# Engineering a minibinder against a PqqD family protein

The starting design is a 63-residue minibinder with two strands and two helices, set against a PqqD family protein from Bacillota.

Target sequence: MEIIKRYCIKPNFVLRRIAGEYAIVPVDVESELTNAVMQPNETAAFIWQTFQQPMTEAEVVEKVKQEFDAPEEVIQNAVHRFVVESLKLRILEEKIK

Starting design: MKKLSFSLIIRRSRDFFFYIKEELEKEDLEELDDEALSRIAESILRYFEENGPDEVIVISADQ

Predicted starting complex, target first:
């Protein structure tokens, strides 16, 4: 049965910094292009960078805890919302069941 | 230690899918360097400034 899900940013999405702001943009013409652009702040960009390799939510939460001073529940919520929204936009994909 | 401030702005448009496809086809996708990627990102941001998104979602986890 399903136990722990791993997620990874699709290889054809890149983070760029334009005029001091971040943007996550597609670089692939395939049919799974999103109809949206994401503009993360520094924290969201860190989460994105951490998902550049297959990671569980718990593993990313741990990495965020090492860089940011916040209650664990706040960090868990931020990572979870990142995952939910990125999956809707087809920027993030599930890798392992 | 940094204070956590999570913010994610999502700008959506049905027509964006067609716009970005055309913009990517202007580039040699096998040889995208930093300059090409910056041109693409800037074009996308300008698109939403000029055309307005159909939806803007602001996600925050710092409350």
């Amino acid at each position: 049965m399903e136990i722990i899900k791993r997620y990874c940013i699709k290889p054809n999405f890149v983070l760029r910094r334009i005029a001091g702001e971040y943007a996550i943009v597609p670089v692939d013409v395939e049919s799974e292009l999103t109809n949206a652009v994401m503009q993360p702040n520094e924290t969201a960009a860190f989460i994105w960078q951490t998902f550049q390799q297959p990671m569980t939510e718990a593993e990313v939460v741990e990495k965020v805890k090492q860089e940011f001073d916040a209650p664990e529940e706040v960090i868990q919520n931020a990572v979870h919302r990142f995952v939910v929204e990125s999956l809707k936009l087809r920027i993030l994909e599930e890798k392992i069941k | 230690m940094k204070k956590l401030s999570f913010s994610l702005i999502i700008r959506r448009s049905r027509d964006f899918f067609f716009y970005i496809k055309e913009e990517l086809e202007k580039e040699d996708l096998e040889e995208l360097d930093d300059e090409a990627l910056s041109r693409i990102a800037e074009s996308i941001l300008r698109y939403f400034e000029e055309n307005g998104p159909d939806e803007v979602i602001v996600i925050s986890a710092d409350q």

Every structure and binding outcome here is a computed prediction, with no affinity measurement behind it.

The binder's first strand pairs with the target backbone at V37, Q39 and N41. Binder L4 and F6 lie against the target's helices, while K2 forms a salt bridge with target E42. The binder's first helix covers the loop around target P26 and N35, and its second crosses target R16, I18 and V25.

Each variant is compared with its parent, the best design so far. Residues belong to the binder unless labelled as the target's.

## 1. F6L

F6L leaves predicted binding about the same. In the first strand, F6 rests against target T43, A44, I47, A78 and F82. Leucine no longer reaches target I47 or F82, so a smaller hydrophobic side chain appears sufficient. The parent is kept.

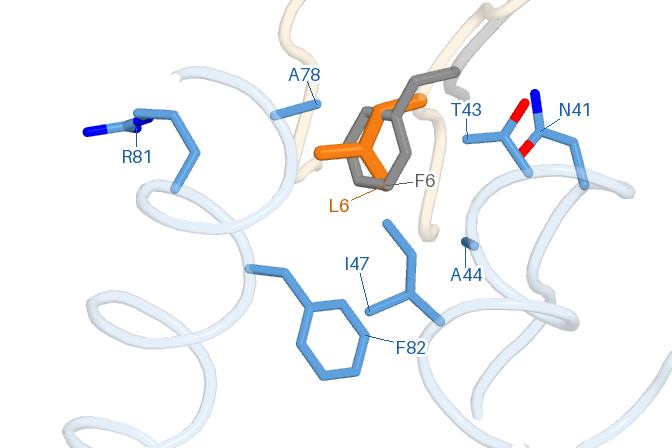
F6L, with the old side chain in gray, the new one in orange, and target residues including I47, A78 and F82 in blue. Throughout, dashed lines are the polar contacts of just the one model drawn; the text goes by what most predictions agree on, which may be fewer bonds.

## 2. F6M

F6M is predicted to be harmless but brings no gain. Flexible methionine keeps all the ring's partners except target I47, again suggesting that aromatic character is optional here. The parent stands.

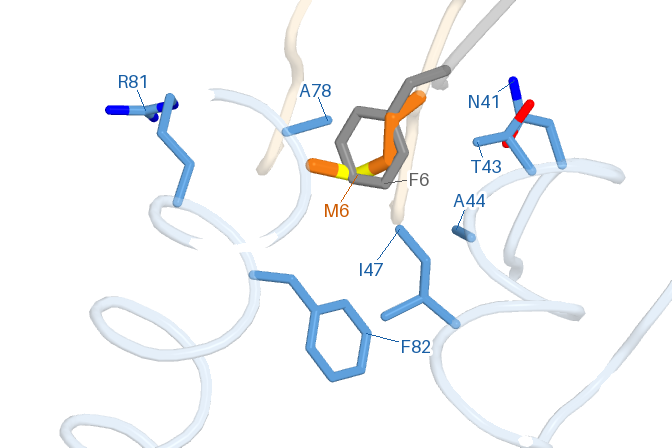
F6M among target T43, A44, I47, A78 and F82.

## 3. F6P

With F6P, predicted binding is weaker. Proline touches target T43, A44 and A78, just as the tolerated leucine does. The likelier problem is the backbone, since proline lacks an amide hydrogen and fits poorly into strands. It is not adopted.

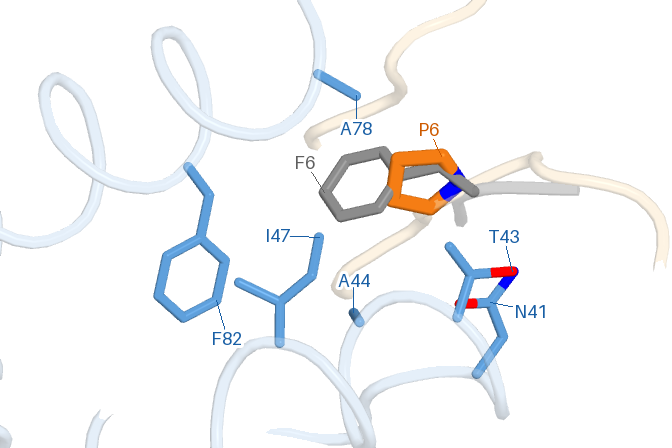
F6P beside target T43, A44 and A78.

## 4. K2R

K2R is predicted to boost binding. In the N-terminal loop, arginine retains lysine's salt bridge with target E42 and adds both a salt bridge and a backbone hydrogen bond with target E67. Its broad guanidinium group probably spans the two carboxylates better. This variant becomes the parent.

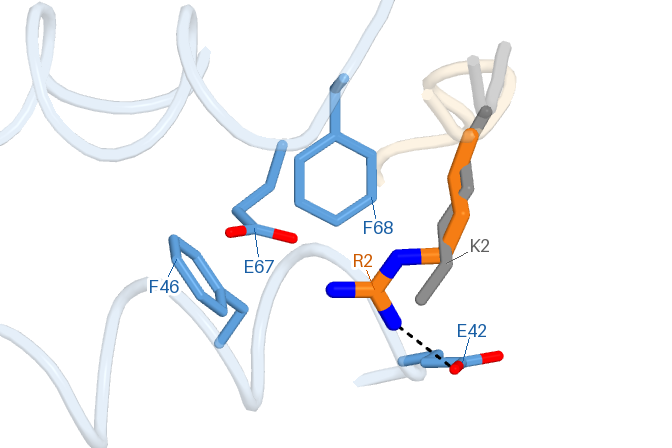
K2R near target E42, E67 and F68.

## 5. L8Y, I44W and L45K

Combining L8Y, I44W and L45K makes predicted binding much weaker. Y8 in the strand and W44 in the second helix keep their predecessors' partners, and both reach target I24. K45 exchanges hydrophobic contact with target I18 for a salt bridge to target E21. Crowding by the rings or the lost packing could be responsible, and none of the three is kept.

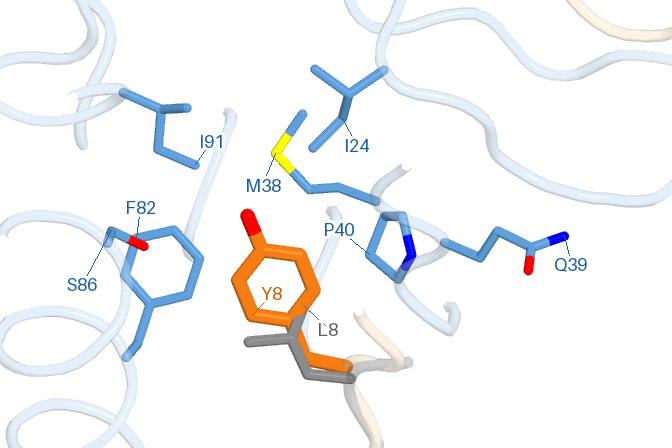
L8Y among target I24, M38, P40 and F82.

## 6. K3R

Predicted affinity is essentially unchanged by K3R. Both side chains only graze target F68 and D69, so this loop position seems to offer arginine little to engage. The parent is retained.

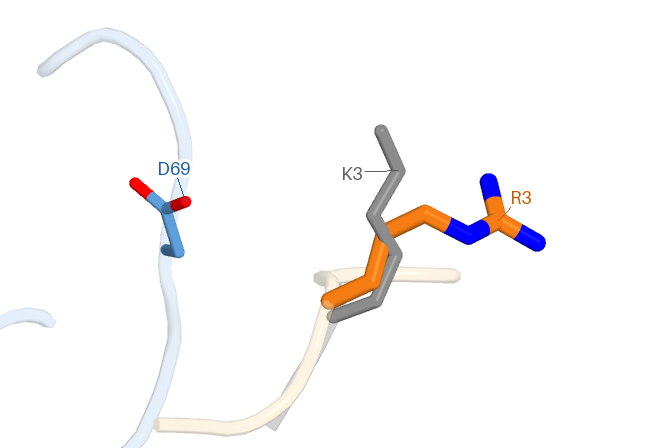
K3R near target D69.

## 7. S7R

S7R increases predicted affinity. Serine and arginine make the same backbone hydrogen bonds and packing contact with target N41, so the local contacts do not explain the gain. Elsewhere, F17 now meets target T34 and A61 meets target N77. R7 joins R2 in the parent.

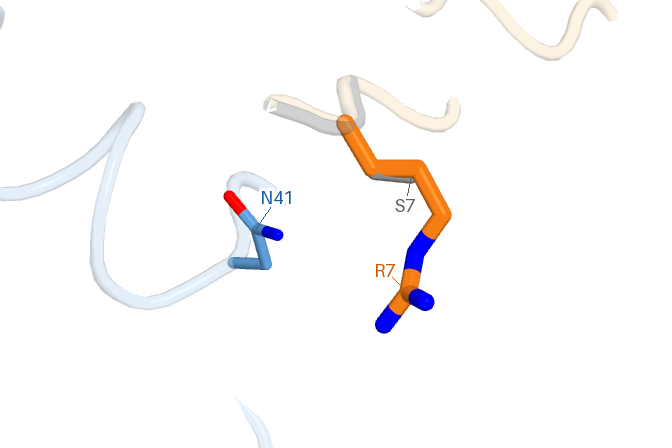
S7R beside target N41.

## 8. S5P, F16L and D62R

Together, S5P, F16L and D62R are expected to hurt binding severely. Proline cannot donate a backbone hydrogen bond, and loop position 5 loses its bond to target T43. In the first helix, the smaller L16 loses target V37, while position 62 stays peripheral. Either loss could matter, and the variant is dropped.

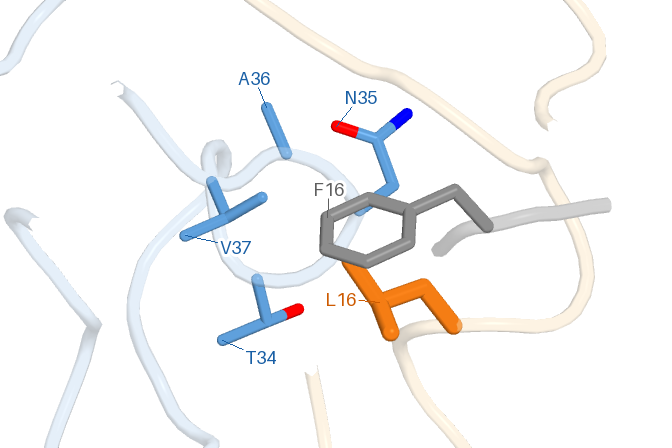
F16L near target N35, A36 and V37.

## 9. M1L, R7Q and S13T

With M1L, R7Q and S13T, predicted affinity decreases sharply. The terminal L1 loses target E67 and F68, whereas Q7 and T13 preserve backbone pairing. L8 also parts from target M38, A44 and F82, suggesting a less well seated strand, though no single substitution can be blamed. The parent stays.

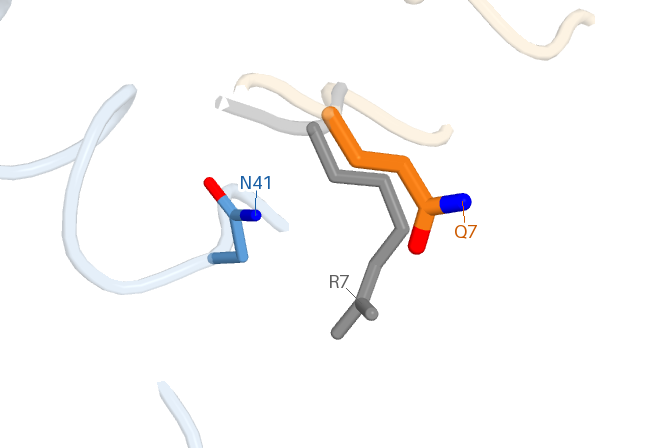
R7Q beside target N41.

## 10. R2D, L8I and F16L

The combination of R2D, L8I and F16L is predicted to diminish binding. D2 gives up arginine's salt bridge and backbone bonds, plausibly because target E42, E67 and D69 repel another acid. I8 keeps leucine's partners, and L16 again loses target V37. Charge reversal is a likely contributor but is not isolated. The set is discarded.

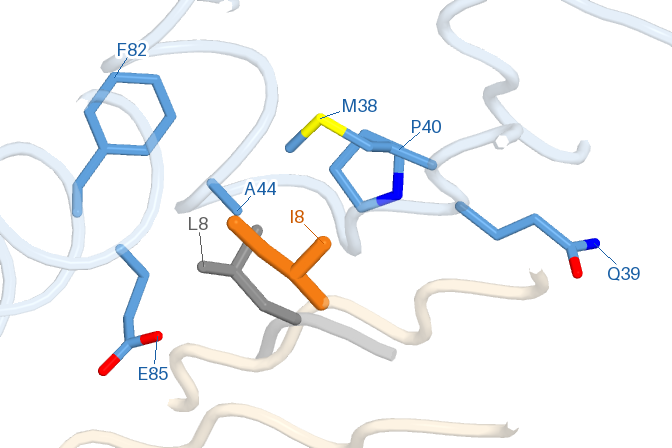
L8I among target M38, P40, A44 and F82.

## 11. L4I, I10L and R11K

Predicted binding is far weaker with L4I, I10L and R11K. I4 trades target F68 and I75 for V74, and nearby R2 loses its backbone bonds. Along the strand, L10 moves from target E85 toward A36 and M38, while K11 preserves arginine's hydrogen bonds. Isoleucine's branching near the backbone may unsettle the loop, though the effects cannot be separated. The parent is kept.

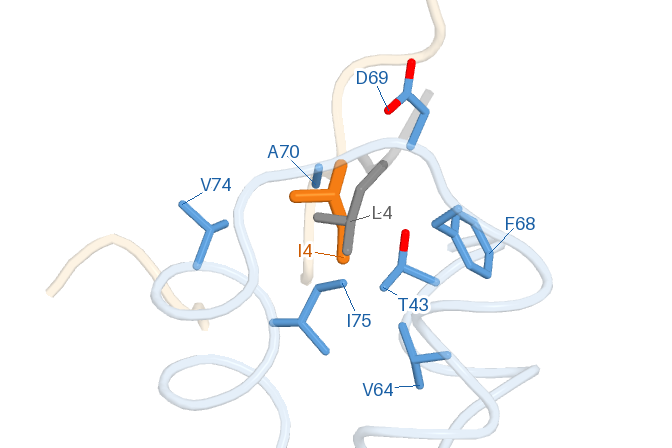
L4I among target T43, F68, V74 and I75.

## 12. R2K, F6L and R7T

R2K, F6L and R7T greatly decrease predicted affinity. K2 and T7 keep the main contacts of the arginines, L6 loses target I47, and L8 slips from target A44 and F82. Because F6L alone is neutral in variant 1, removal of the two favorable arginines is the more plausible cause. Nothing is carried forward.

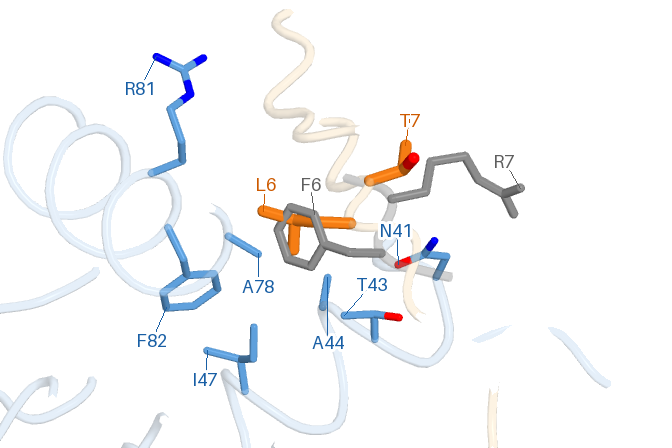
F6L and R7T near target N41, A44, I47 and F82.

## 13. S38F

S38F is predicted to be harmful. In the second helix, serine hydrogen-bonds to target R16. Phenylalanine instead leans on target I18, and D34 also loses its backbone bond to target R16. That arginine seems to favor polar partners, and S38 stays.

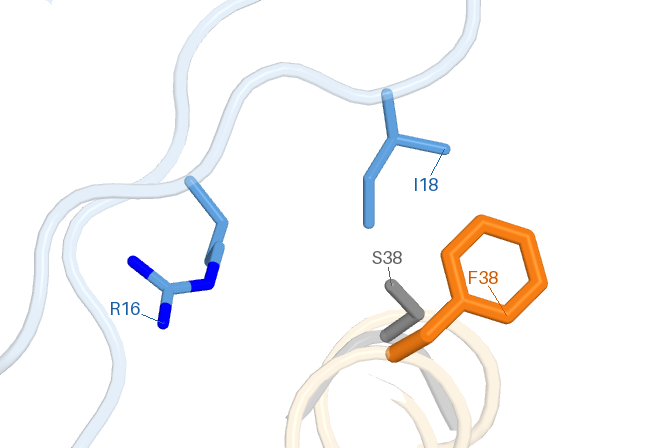
S38F beside target R16 and I18.

## 14. R7H, E25W and I59W

With R7H, E25W and I59W, predicted binding is much weaker. H7 still pairs with target N41, and W25 in the first helix finds no stable partner. In the second strand, W59 exchanges target R81 for F82, which L8 loses. The bulky indole may compete with L8, although losing R7 could also contribute. The parent stands.

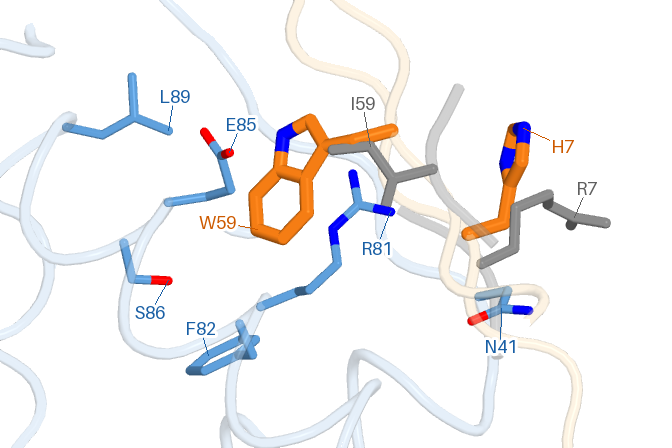
R7H and I59W with target N41, R81, F82 and E85.

## 15. I9V, E25K and L29I

I9V, E25K and L29I together decrease predicted affinity. V9 maintains backbone pairing with target Q39, K25 makes no lasting contact, and loop residue I29 loses leucine's packing against target V29. Looser packing may explain the result, as F16 and L24 also lose partners. The variant is set aside.

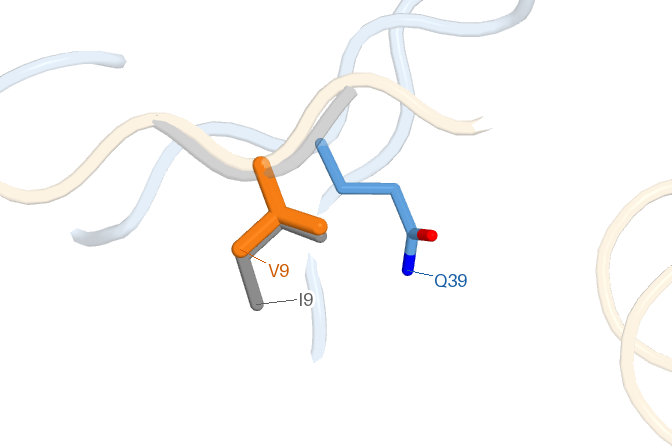
I9V beside target Q39.

## 16. K3G, L4W and L37V

K3G, L4W and L37V are predicted to diminish binding greatly. The binder shifts: W4 leaves target F68, A70 and I75 for the region around target A78 and F82, and G3 bonds to target N41. R2 loses target F68, while V37 still touches target R16. Tryptophan may be too large for leucine's site, with flexible glycine easing the rearrangement. The parent is retained.

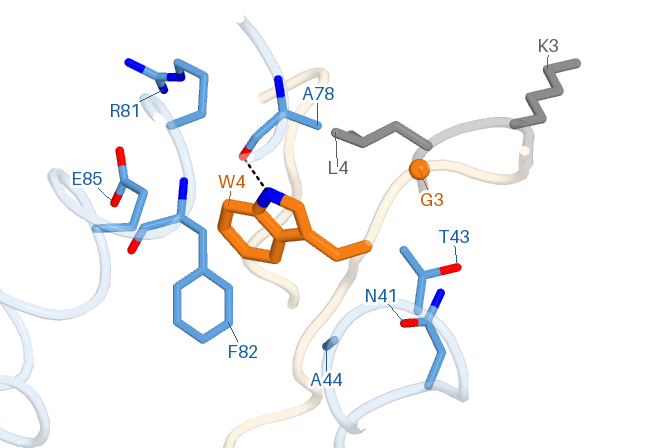
L4W and K3G near target N41, A78 and F82, with the old binder superimposed on the new pose.

## 17. L4F, L37E and S38D

With L4F, L37E and S38D, predicted binding is stronger. F4 keeps leucine's partners and adds target V64, V74 and A78, apparently filling the hydrophobic site more completely. In the second helix, E37 and D38 both form salt bridges with target R16, where the parent offers packing and a hydrogen bond. Either region could supply the gain, and all three substitutions enter the parent.

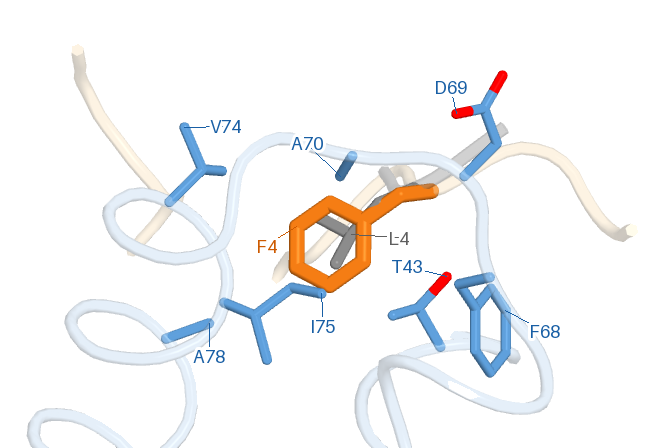
L4F among target T43, F68, V74, I75 and A78.

## 18. K3R, F6L and I44S

As a group, K3R, F6L and I44S are predicted to be helpful. R3 remains at the fringe, L6 loses target I47, and S44 keeps target V25 but loses target V37. These contacts do not explain the gain. The first helix may settle better, since F16 gains target P26 and V37 and I20 gains target T34. This variant becomes the parent.

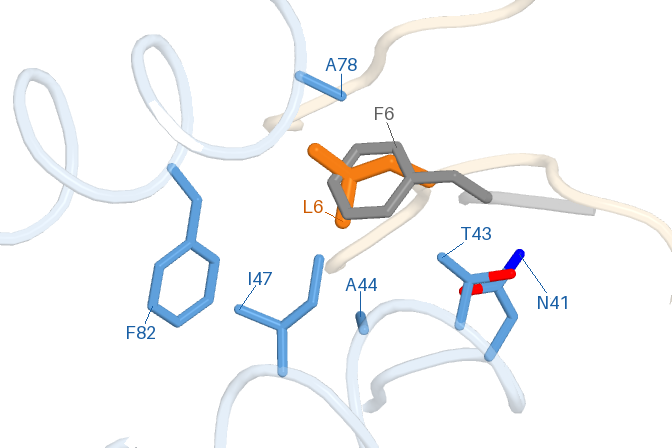
F6L among target A44, I47, A78 and F82.

## 19. F4M

F4M makes little difference to predicted binding. Methionine loses target V64 and A70 but still reaches target T43, F68, V74, I75 and A78. A long nonpolar chain apparently covers enough of the ring's site. The parent keeps F4.

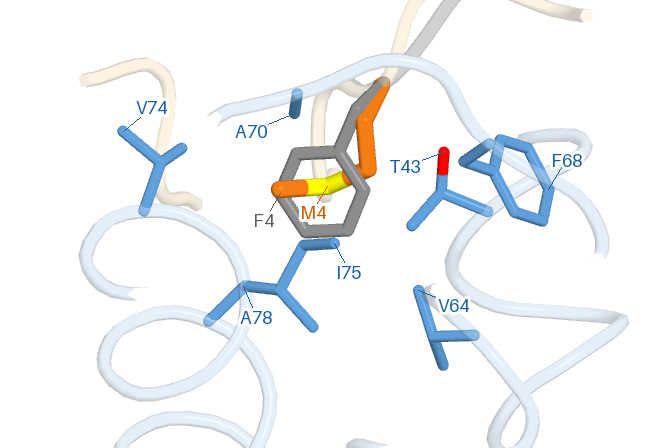
F4M among target V64, F68, A70, I75 and A78.

## What the target favors

The best design is variant 18, carrying K2R, K3R, L4F, F6L, S7R, L37E, S38D and I44S. Its predicted binding is far stronger than the starting design's, and its interface is modelled with confidence.

Final design: MRRFSLRLIIRRSRDFFFYIKEELEKEDLEELDDEAEDRIAESSLRYFEENGPDEVIVISADQ

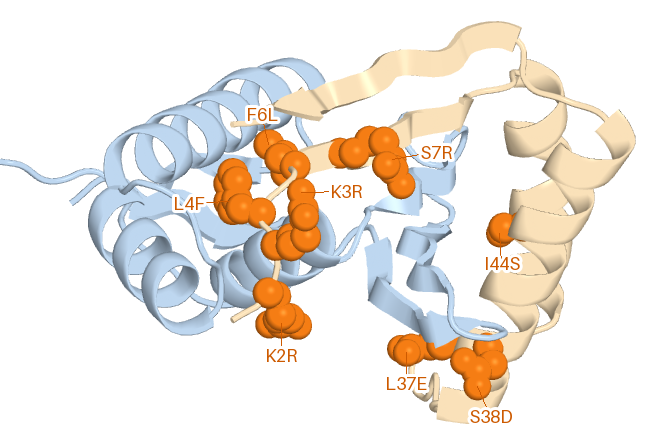
The final complex, with the target in pale blue, the binder in pale orange, and side chains that differ from the start as orange spheres.

The predictions favor a binder that pairs its backbone with the target through positions 7, 9 and 11, with hydrophobic anchors alongside. Position 4 suits phenylalanine or methionine against target F68, V74 and I75. Position 6 accepts leucine, methionine or phenylalanine near target A44 and A78. L8 covers target M38 and P40, while F16, I20 and L24 surround target P26.

Charged residues complete the favored interface. Arginine at position 2 faces target E42 and E67, and acids at positions 34, 37 and 38 gather around target R16. Arginine is also preferred to serine at position 7, although the contacts do not show why.

The predictions argue against proline at position 6 and phenylalanine at position 38. Less certainly, because these appear only in combinations, they disfavor an acid at position 2, isoleucine or tryptophan at 4, proline at 5, leucine at 16, and bulky aromatics at 8, 44 and 59.